Researcher: The target is a bacterial 4Fe-4S dicluster domain-containing protein: MAAFKERPTDLQNHDYPKITIFSDWCKRCGICVAFCPKKVLAMDQDRKVYVQSRENCIACHMCELRCPDFAINVEEGRTISATGEKGA

The starting antibody Fv, numbered sequentially along each chain, is: VH: EVQLVESGGGLVQPGGSLRLSCAASGFTLSSYTMHWVRQAPGKGLEWVARILPERGKARYADSVKGRFTISADTSKNTAYLQMNSLRAEDTAVYYCAREPSRSSKYSSELGYWGQGTLVTVSS VL: DIQMTQSPSSLSASVGDRVTITCRASQDLSVAGLNFLAWYQQKPGKAPKLLIYWADKLQSGVPSRFSGSGSGTDFTLTISSLQPEDFATYYCQQDLILPWTFGQGTKVEIK

Co-folded model of the target and the binder:
């Protein structure tokens, strides 16, 4: 157990906000990148938005509120509870 | 051809309600960001609300938040503005508008406009 | 809210004149190399028509005598040679921060 030094802090860690970018809707305006107070978002050379520092996200939702195309969503950390039953 | 036709304007007393319609043709309304913009008589333009029906998301100007609701009925290819608790300052021509394109680069959000419908709020 | 102030409120001009209209934003509209400012033309009894977006990009179908310039907080719409169909009211609009706001308008009248 002492040898387990790297708890997977993988991208599925529910403690961090989940950021989804809907590239089909995004028109690459750059507003969300510019107004992110924690520099969580960046653009590549083609102006495609990506998440560069998910762990820094504070779930302020400014990127959602400012996106003219509704192309970004921020979900706060999830609690998987008894009420989180698998519907369908 | 893209067309937007507003209807439902008229005379209403303060505190009353009215529902505006924006009938769309030449495109699938649910796939585009739609807006309402108003213009008081002899005055400038004021953005009111926007919706992207496919995402189920809407935003409102502070002056109407809590009183107006933008919505869409995709089966009728029509957007709506439900206006409640109307005030004299809501008197305006109401335009619906669509973003210019979904296919690529950002341009403005108000590329296509309807003819407008007049709402008069008067005692 | 970002306040948008146009100048002048109205002007009179003759066909063939060069016309300039200015617009000032209360906050910087530059983001990621783009200026989030649009210009609209509105004729009496008609809906506005988009002319310019991103401060200097001409909308499809708009005559090339229209041009936009400026950055940051100060912007200009220019009509290089005024035509009879250009007598209208012109509005600038910022589309950076909700609520999107418009200038008060500039009416261009025949002399």
């Amino acid at each position: 157990m002492a040898a387990f030094k790297e708890r997977p802090t993988d991208l599925q860690n529910h403690d961090y906000p989940k950021i989804t970018i809907f590239s089909d809707w995004c028109k690459r305006c750059g507003i969300c990148v510019a107004f992110c107070p924690k520099k969580v978002l960046a653009m590549d050379q083609d102006r495609k938005v990506y998440v560069q520092s998910r762990e820094n996200c504070i779930a302020c939702h400014m990127c959602e509120l400012r996106c003219p195309d509704f192309a970004i969503n921020v979900e706060e950390g999830r609690t998987i509870s008894a009420t989180g039953e698998k519907g369908a | 051809e893209v067309q937007l036709v507003e209807s439902g304007g008229g005379l209403v007393q303060p505190g009353g309600s009215l529902r505006l319609s924006c009938a769309a043709s030449g495109f699938t309304l649910s796939s585009y960001t739609m807006h309402w913009v108003r213009q008081a008589p002899g005055k400038g333009l004021e953005w009111v609300a926007r919706i992207l029906p496919e995402r189920g998301k809407a935003r409102y100007a502070d002056s109407v938040k809590g009183r107006f609701t933008i919505s869409a009925d995709t089966s009728k290819n029509t957007a709506y503005l439900q206006m409640n608790s109307l005030r004299a300052e809501d008197t305006a021509v109401y335009y619906c508008a669509r973003e210019p394109s979904r296919s690529s680069k950002y341009s403005s959000e108000l590329g296509y406009w309807g003819q407008g419908t007049l709402v008069t709020v008067s005692s | 809210d970002i306040q948008m102030t146009q100048s002048p409120s109205s002007l009179s001009a003759s066909v063939g004149d060069r016309v300039t209209i200015t617009c000032r934003a209360s906050q910087d509209l530059s983001v990621a190399g783009l200026n989030f400012l649009a210009w609209y033309q509105q004729k009496p009894g008609k809906a506005p028509k988009l002319l310019i977006y991103w401060a200097d990009k001409l909308q499809s179908g708009v005559p090339s005598r229209f041009s936009g310039s400026g950055s940051g907080t100060d912007f200009t719409l220019t009509i290089s040679s005024l035509q009879p169909e250009d007598f209208a009211t012109y509005y600038c609009q910022q589309d950076l921060i909700l609520p999107w706001t418009f200038g008060q308008g500039t009416k261009v009248e025949i002399k």

Modeller: Every structure and binding outcome here is computed, not measured.

Researcher: Heavy R50 touches target C67, P68 and F70, and heavy E99 pairs with target K27. Do R50->Y and E99->R hurt binding?

Modeller: Yes, predicted binding drops. No reliable pose emerges, so neither mutation can be singled out.

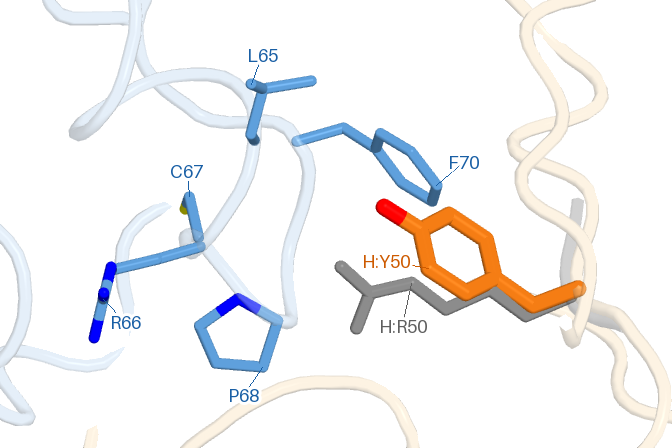
Heavy R50->Y overlaid on the earlier pose near target P68 and F70, with old side chains gray, new ones orange and target residues blue. Only one of the repeated predictions is pictured each time, with dashes for its possible hydrogen bonds; the text follows the consensus of the predictions, so the two can differ.

Researcher: Heavy R59 contacts target E64, L65 and F70; heavy R102 contacts target W25. Can I order R59->L with R102->Y without losing binding?

Modeller: No, predicted binding falls sharply, with no dependable pose. Both arginines hydrogen-bonded to the target's backbone, so losing either could matter.

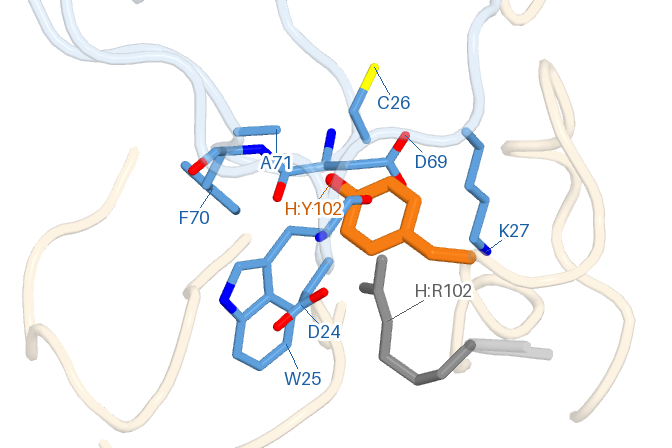
Heavy R102->Y overlaid on the earlier pose near target W25 and K27.

Researcher: Heavy T33 grazes target P68 and F70; heavy L52 lies against target W25 and F70. Is binding worse or better with T33->I and L52->N?

Modeller: Better, as predicted, and this becomes the baseline. I33 packs against target W25, D69 and F70, while N52 keeps leucine's contacts and hydrogen-bonds to the D69 backbone. Either gain may outweigh the contacts lost elsewhere.

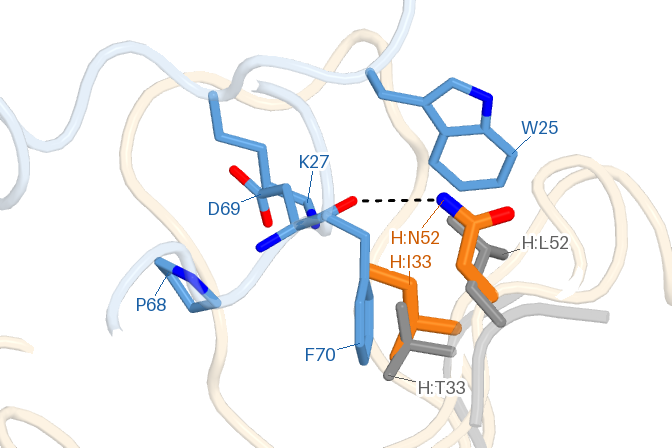
Heavy T33->I and L52->N beside target W25, D69 and F70.

Researcher: Heavy E54 touches target W25, A58 skims target F70, and E99 and S107 meet target K27. Gain, loss or no change from heavy E54->Y, A58->S, E99->H and S107->I?

Modeller: No predicted change, so the baseline stays. Y54 still touches W25. H99 gives up the K27 salt bridge but also removes a negative charge near target D69, effects that may cancel.

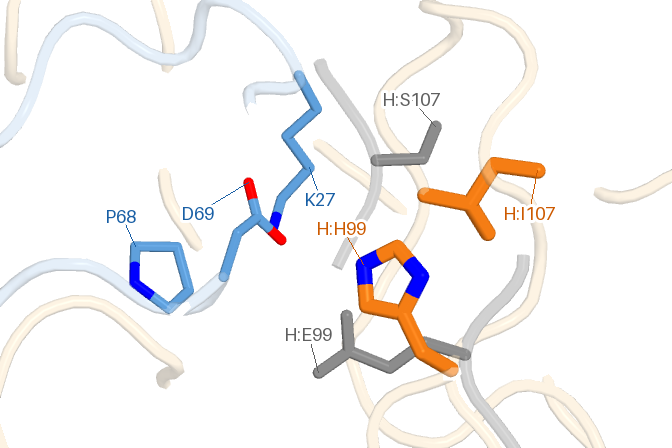
Heavy E99->H and S107->I near target K27 and D69.

Researcher: Light L96 rests on target I31 and F35. What happens to binding with L96->K?

Modeller: It is predicted to go down. Lysine keeps F35 but loses I31, and light V31 slips off target A34 and F35. A charge probably suits this hydrophobic patch poorly.

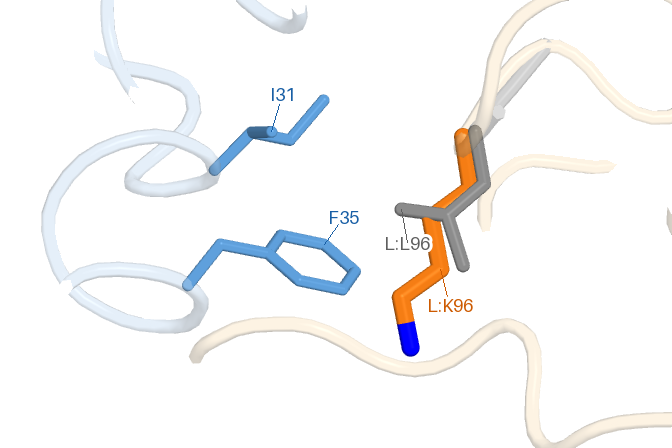
Light L96->K beside target I31 and F35.

Researcher: Heavy A58 only brushes target F70. How would A58->I fare against the baseline?

Modeller: Worse, by prediction. Isoleucine adds no real contact, and neighbouring heavy R59 loses target L65, perhaps displaced by the branched side chain.

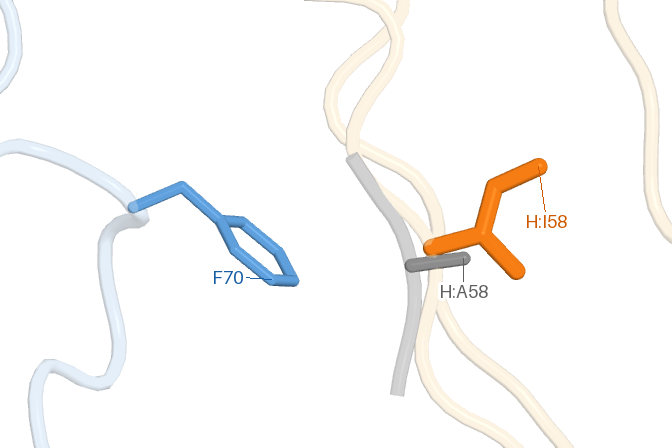
Heavy A58->I near target F70.

Researcher: Heavy R55 contacts target F22 and F70, A58 borders F70, and Y106 meets target K27, R28 and R47. Light L96 covers target I31 and F35. Do heavy R55->P, A58->R and Y106->L with light L96->G hurt binding?

Modeller: Yes, the predicted loss is large. No trustworthy pose remains to apportion blame, though proline and glycine both remove contacting side chains.

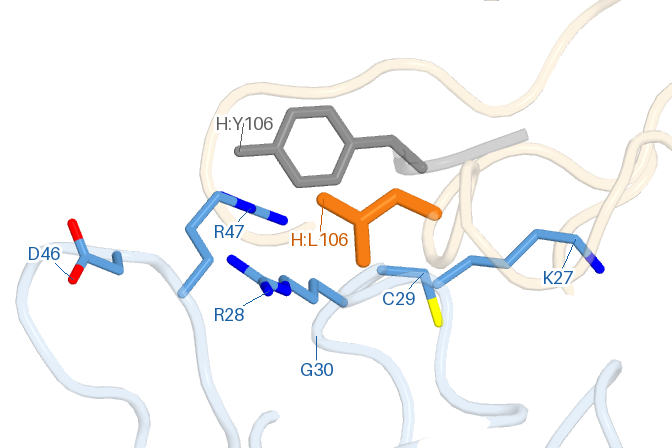
Heavy Y106->L overlaid on the earlier pose near target K27, R28 and R47.

Researcher: Heavy E99 pairs with target K27 but sits near target D69. Can I order E99->R alone without losing binding?

Modeller: Yes, predicted binding improves, making this the baseline. R99 forms a salt bridge with D69 and a hydrogen bond to the target's W25 backbone, while heavy E109 takes over K27. Turning repulsion into attraction at D69 probably helps.

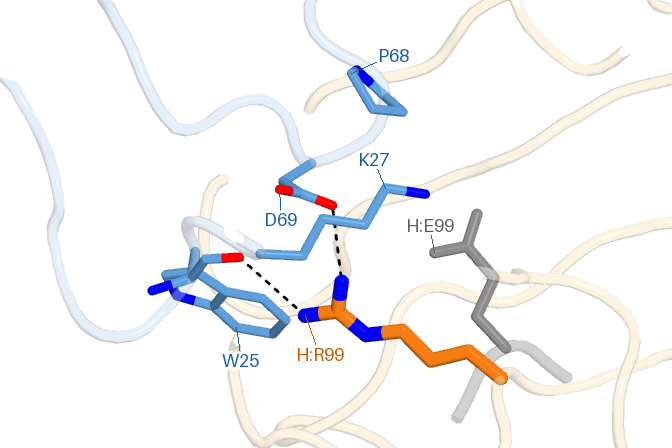
Heavy E99->R among target W25, K27 and D69.

Researcher: Heavy S30 grazes target W25, N52 bonds to target D69, and R59 to target E64. Light V31 touches target I31 and F35. Worse or better with heavy S30->G, N52->S and R59->Y plus light V31->Y?

Modeller: Far worse in the prediction, with no credible pose. Two hydrogen-bonding residues change at once, and tyrosine may crowd valine's site, but the cause is unresolved.

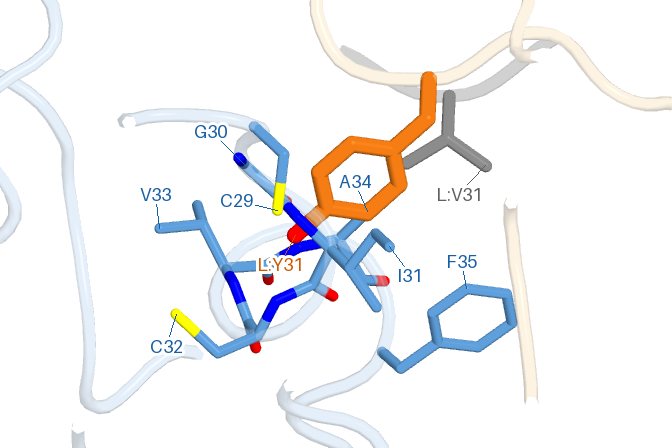
Light V31->Y overlaid on the earlier pose near target I31 and F35.

Researcher: Heavy S30 and Y32 skim target W25, R59 holds target E64, L65 and F70, and light L96 meets target I31 and F35. Gain, loss or no change from heavy S30->M, Y32->I and R59->V with light L96->F?

Modeller: A large predicted loss, without a settled pose. Every candidate replacing R59 so far has done this, which suggests it matters, although it never changes alone.

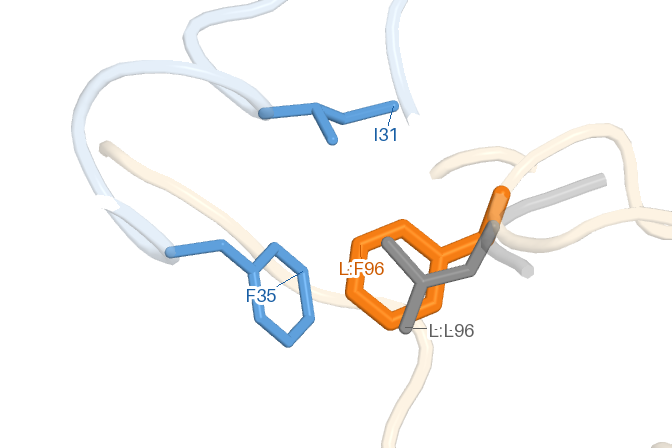
Light L96->F near target I31 and F35.

Researcher: Heavy N52 touches target W25 and F70 and bonds to D69; heavy S101 has no lasting contact. What happens with N52->L and S101->P?

Modeller: Predicted binding goes down. Leucine keeps the packing but loses the hydrogen bond, and heavy I33 loses W25. That argues for asparagine, though proline could also disturb its loop.

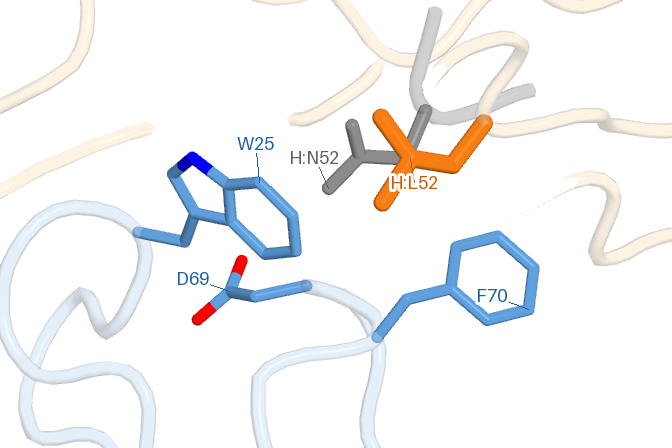
Heavy N52->L beside target W25, D69 and F70.

Researcher: Heavy S104 grazes target C26, K27 and R28. Light I97 skims target F35 and R66, L98 skims target L65, and S30 has no stable contact. How would heavy S104->Y with light S30->L, I97->D and L98->I fare?

Modeller: Better, the prediction says, and all four enter the baseline. Y104 packs against K27 and R28, D97 forms a salt bridge with R66, and heavy R102 gains a bond to the target's D24 backbone. L30 and I98 add no contact, so Y104 and D97 are the likelier contributors.

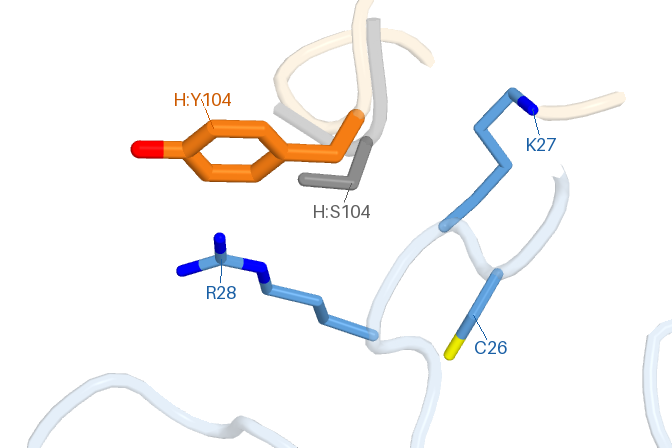
Heavy S104->Y beside target C26, K27 and R28.

Researcher: Light A32 touches target G30 and bonds through its backbone to target R47. Does A32->L hurt binding?

Modeller: No, predicted binding is essentially unchanged, and alanine stays. Leucine also reaches target V33, A34 and M43, while heavy R50 loses target P68. Extra contact need not bring a gain.

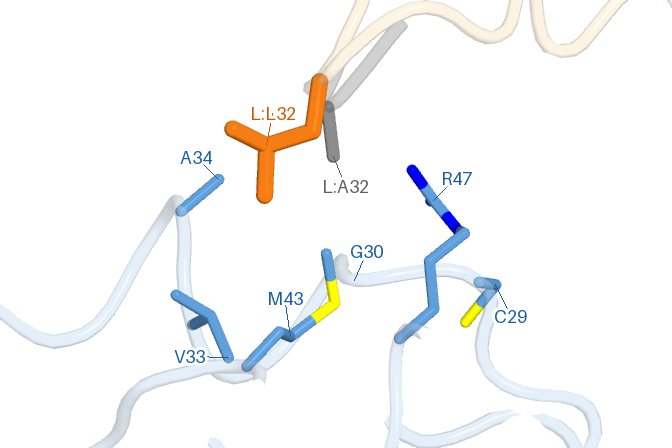
Light A32->L near target G30, V33, A34 and M43.

Researcher: Heavy R50 lies against target P68 and F70. Can I order R50->Y alone without losing binding?

Modeller: No, modelled binding drops. Tyrosine keeps both contacts and bonds to the P68 backbone, though heavy I33 loses F70. The contacts don't clearly explain the result.

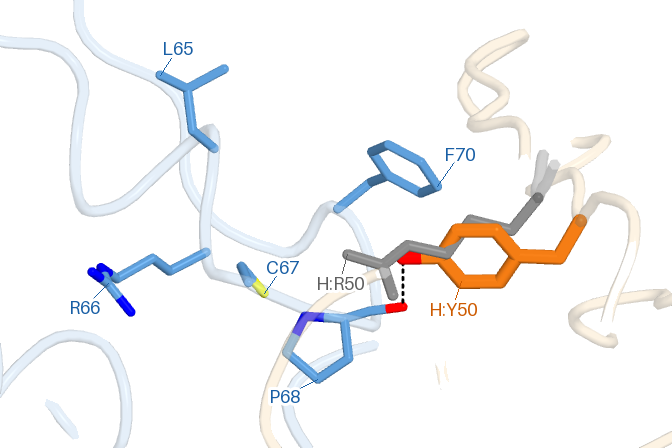
Heavy R50->Y beside target P68 and F70.

Researcher: Heavy K57 touches target F70, while S103 has no persistent partner. Light F36 covers target C29 and I31, and L96 also meets I31. Worse or better with heavy K57->A and S103->M plus light F36->R and L96->M?

Modeller: Much worse by prediction, and the pose shifts. A57 keeps F70, but R36 hardly reaches C29 or I31, and M96 moves to target F35. Uncovering I31 is a plausible cause.

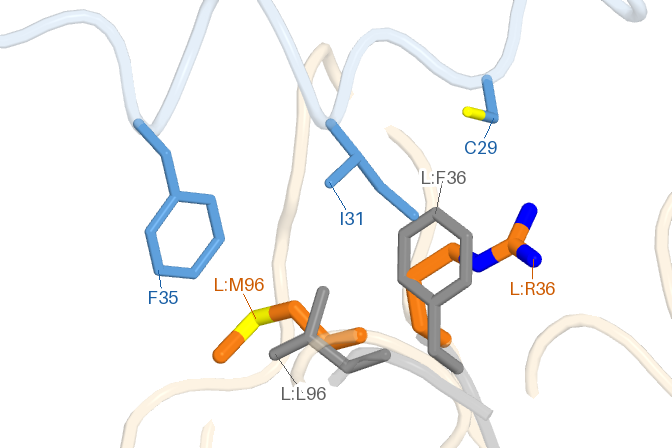
Light F36->R and L96->M near target C29, I31 and F35.

Researcher: Heavy A58 skims target F70; light A32 meets target G30 and R47. Gain, loss or no change from A58->S with A32->L?

Modeller: No predicted change, and neither is kept. Leucine spreads as before, and serine still only brushes F70. Position 58 apparently tolerates a small replacement.

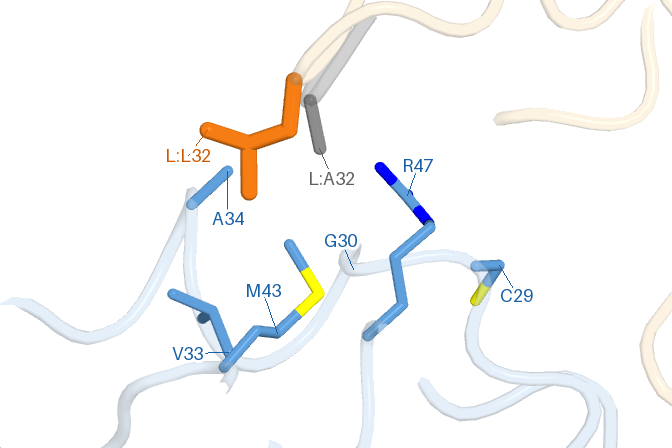
Light A32->L beside target V33, A34, M43 and R47.

Researcher: Heavy R55 touches target F22 and bonds to the F70 backbone; S103 stays largely clear. Light D97 pairs with target R66, and I98 grazes target L65. What happens with heavy R55->K and S103->V plus light D97->N and I98->V?

Modeller: Predicted binding goes down. K55 keeps F22 but loses the hydrogen bond, N97 trades the salt bridge for a hydrogen bond, and V98 drifts from L65. Either polar change could be responsible.

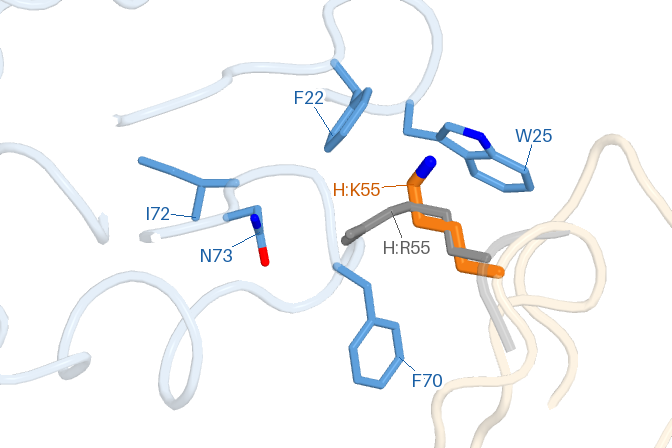
Heavy R55->K near target F22 and F70.

Researcher: Which design is best overall?

Modeller: The one with heavy T33->I, L52->N, E99->R and S104->Y, and light S30->L, I97->D and L98->I. Its predicted binding is far better than the start's, with moderate confidence in the interface: VH: EVQLVESGGGLVQPGGSLRLSCAASGFTLSSYIMHWVRQAPGKGLEWVARINPERGKARYADSVKGRFTISADTSKNTAYLQMNSLRAEDTAVYYCARRPSRSYKYSSELGYWGQGTLVTVSS VL: DIQMTQSPSSLSASVGDRVTITCRASQDLLVAGLNFLAWYQQKPGKAPKLLIYWADKLQSGVPSRFSGSGSGTDFTLTISSLQPEDFATYYCQQDLDIPWTFGQGTKVEIK

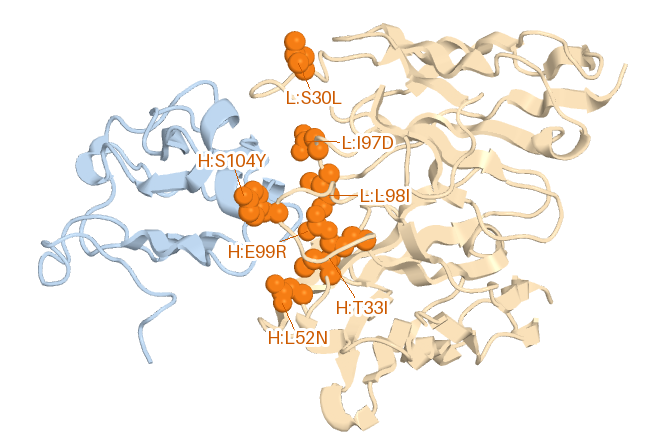
The final complex, with the target pale blue, the binder pale orange and changed side chains as orange spheres.

Researcher: What does this target want from a binder?

Modeller: Around target W25 and F70, the predictions favor hydrophobic packing from heavy I33 combined with hydrogen bonds to the target's backbone from heavy N52, R55 and R59. They also favor arginine at heavy 50, against target P68.

They favor opposite charges facing target D69 and R66, supplied by heavy R99 and light D97, and an aromatic heavy Y104 across target K27 and R28. Target I31 and F35 suit nonpolar side chains such as light V31, F36 and L96. Of the gains, only R99 is isolated; the rest come in groups.

The predictions argue against lysine at light 96, tyrosine at heavy 50, bulk at heavy 58 and, less conclusively, replacing heavy R59. Leucine at light 32 adds contact without predicted benefit.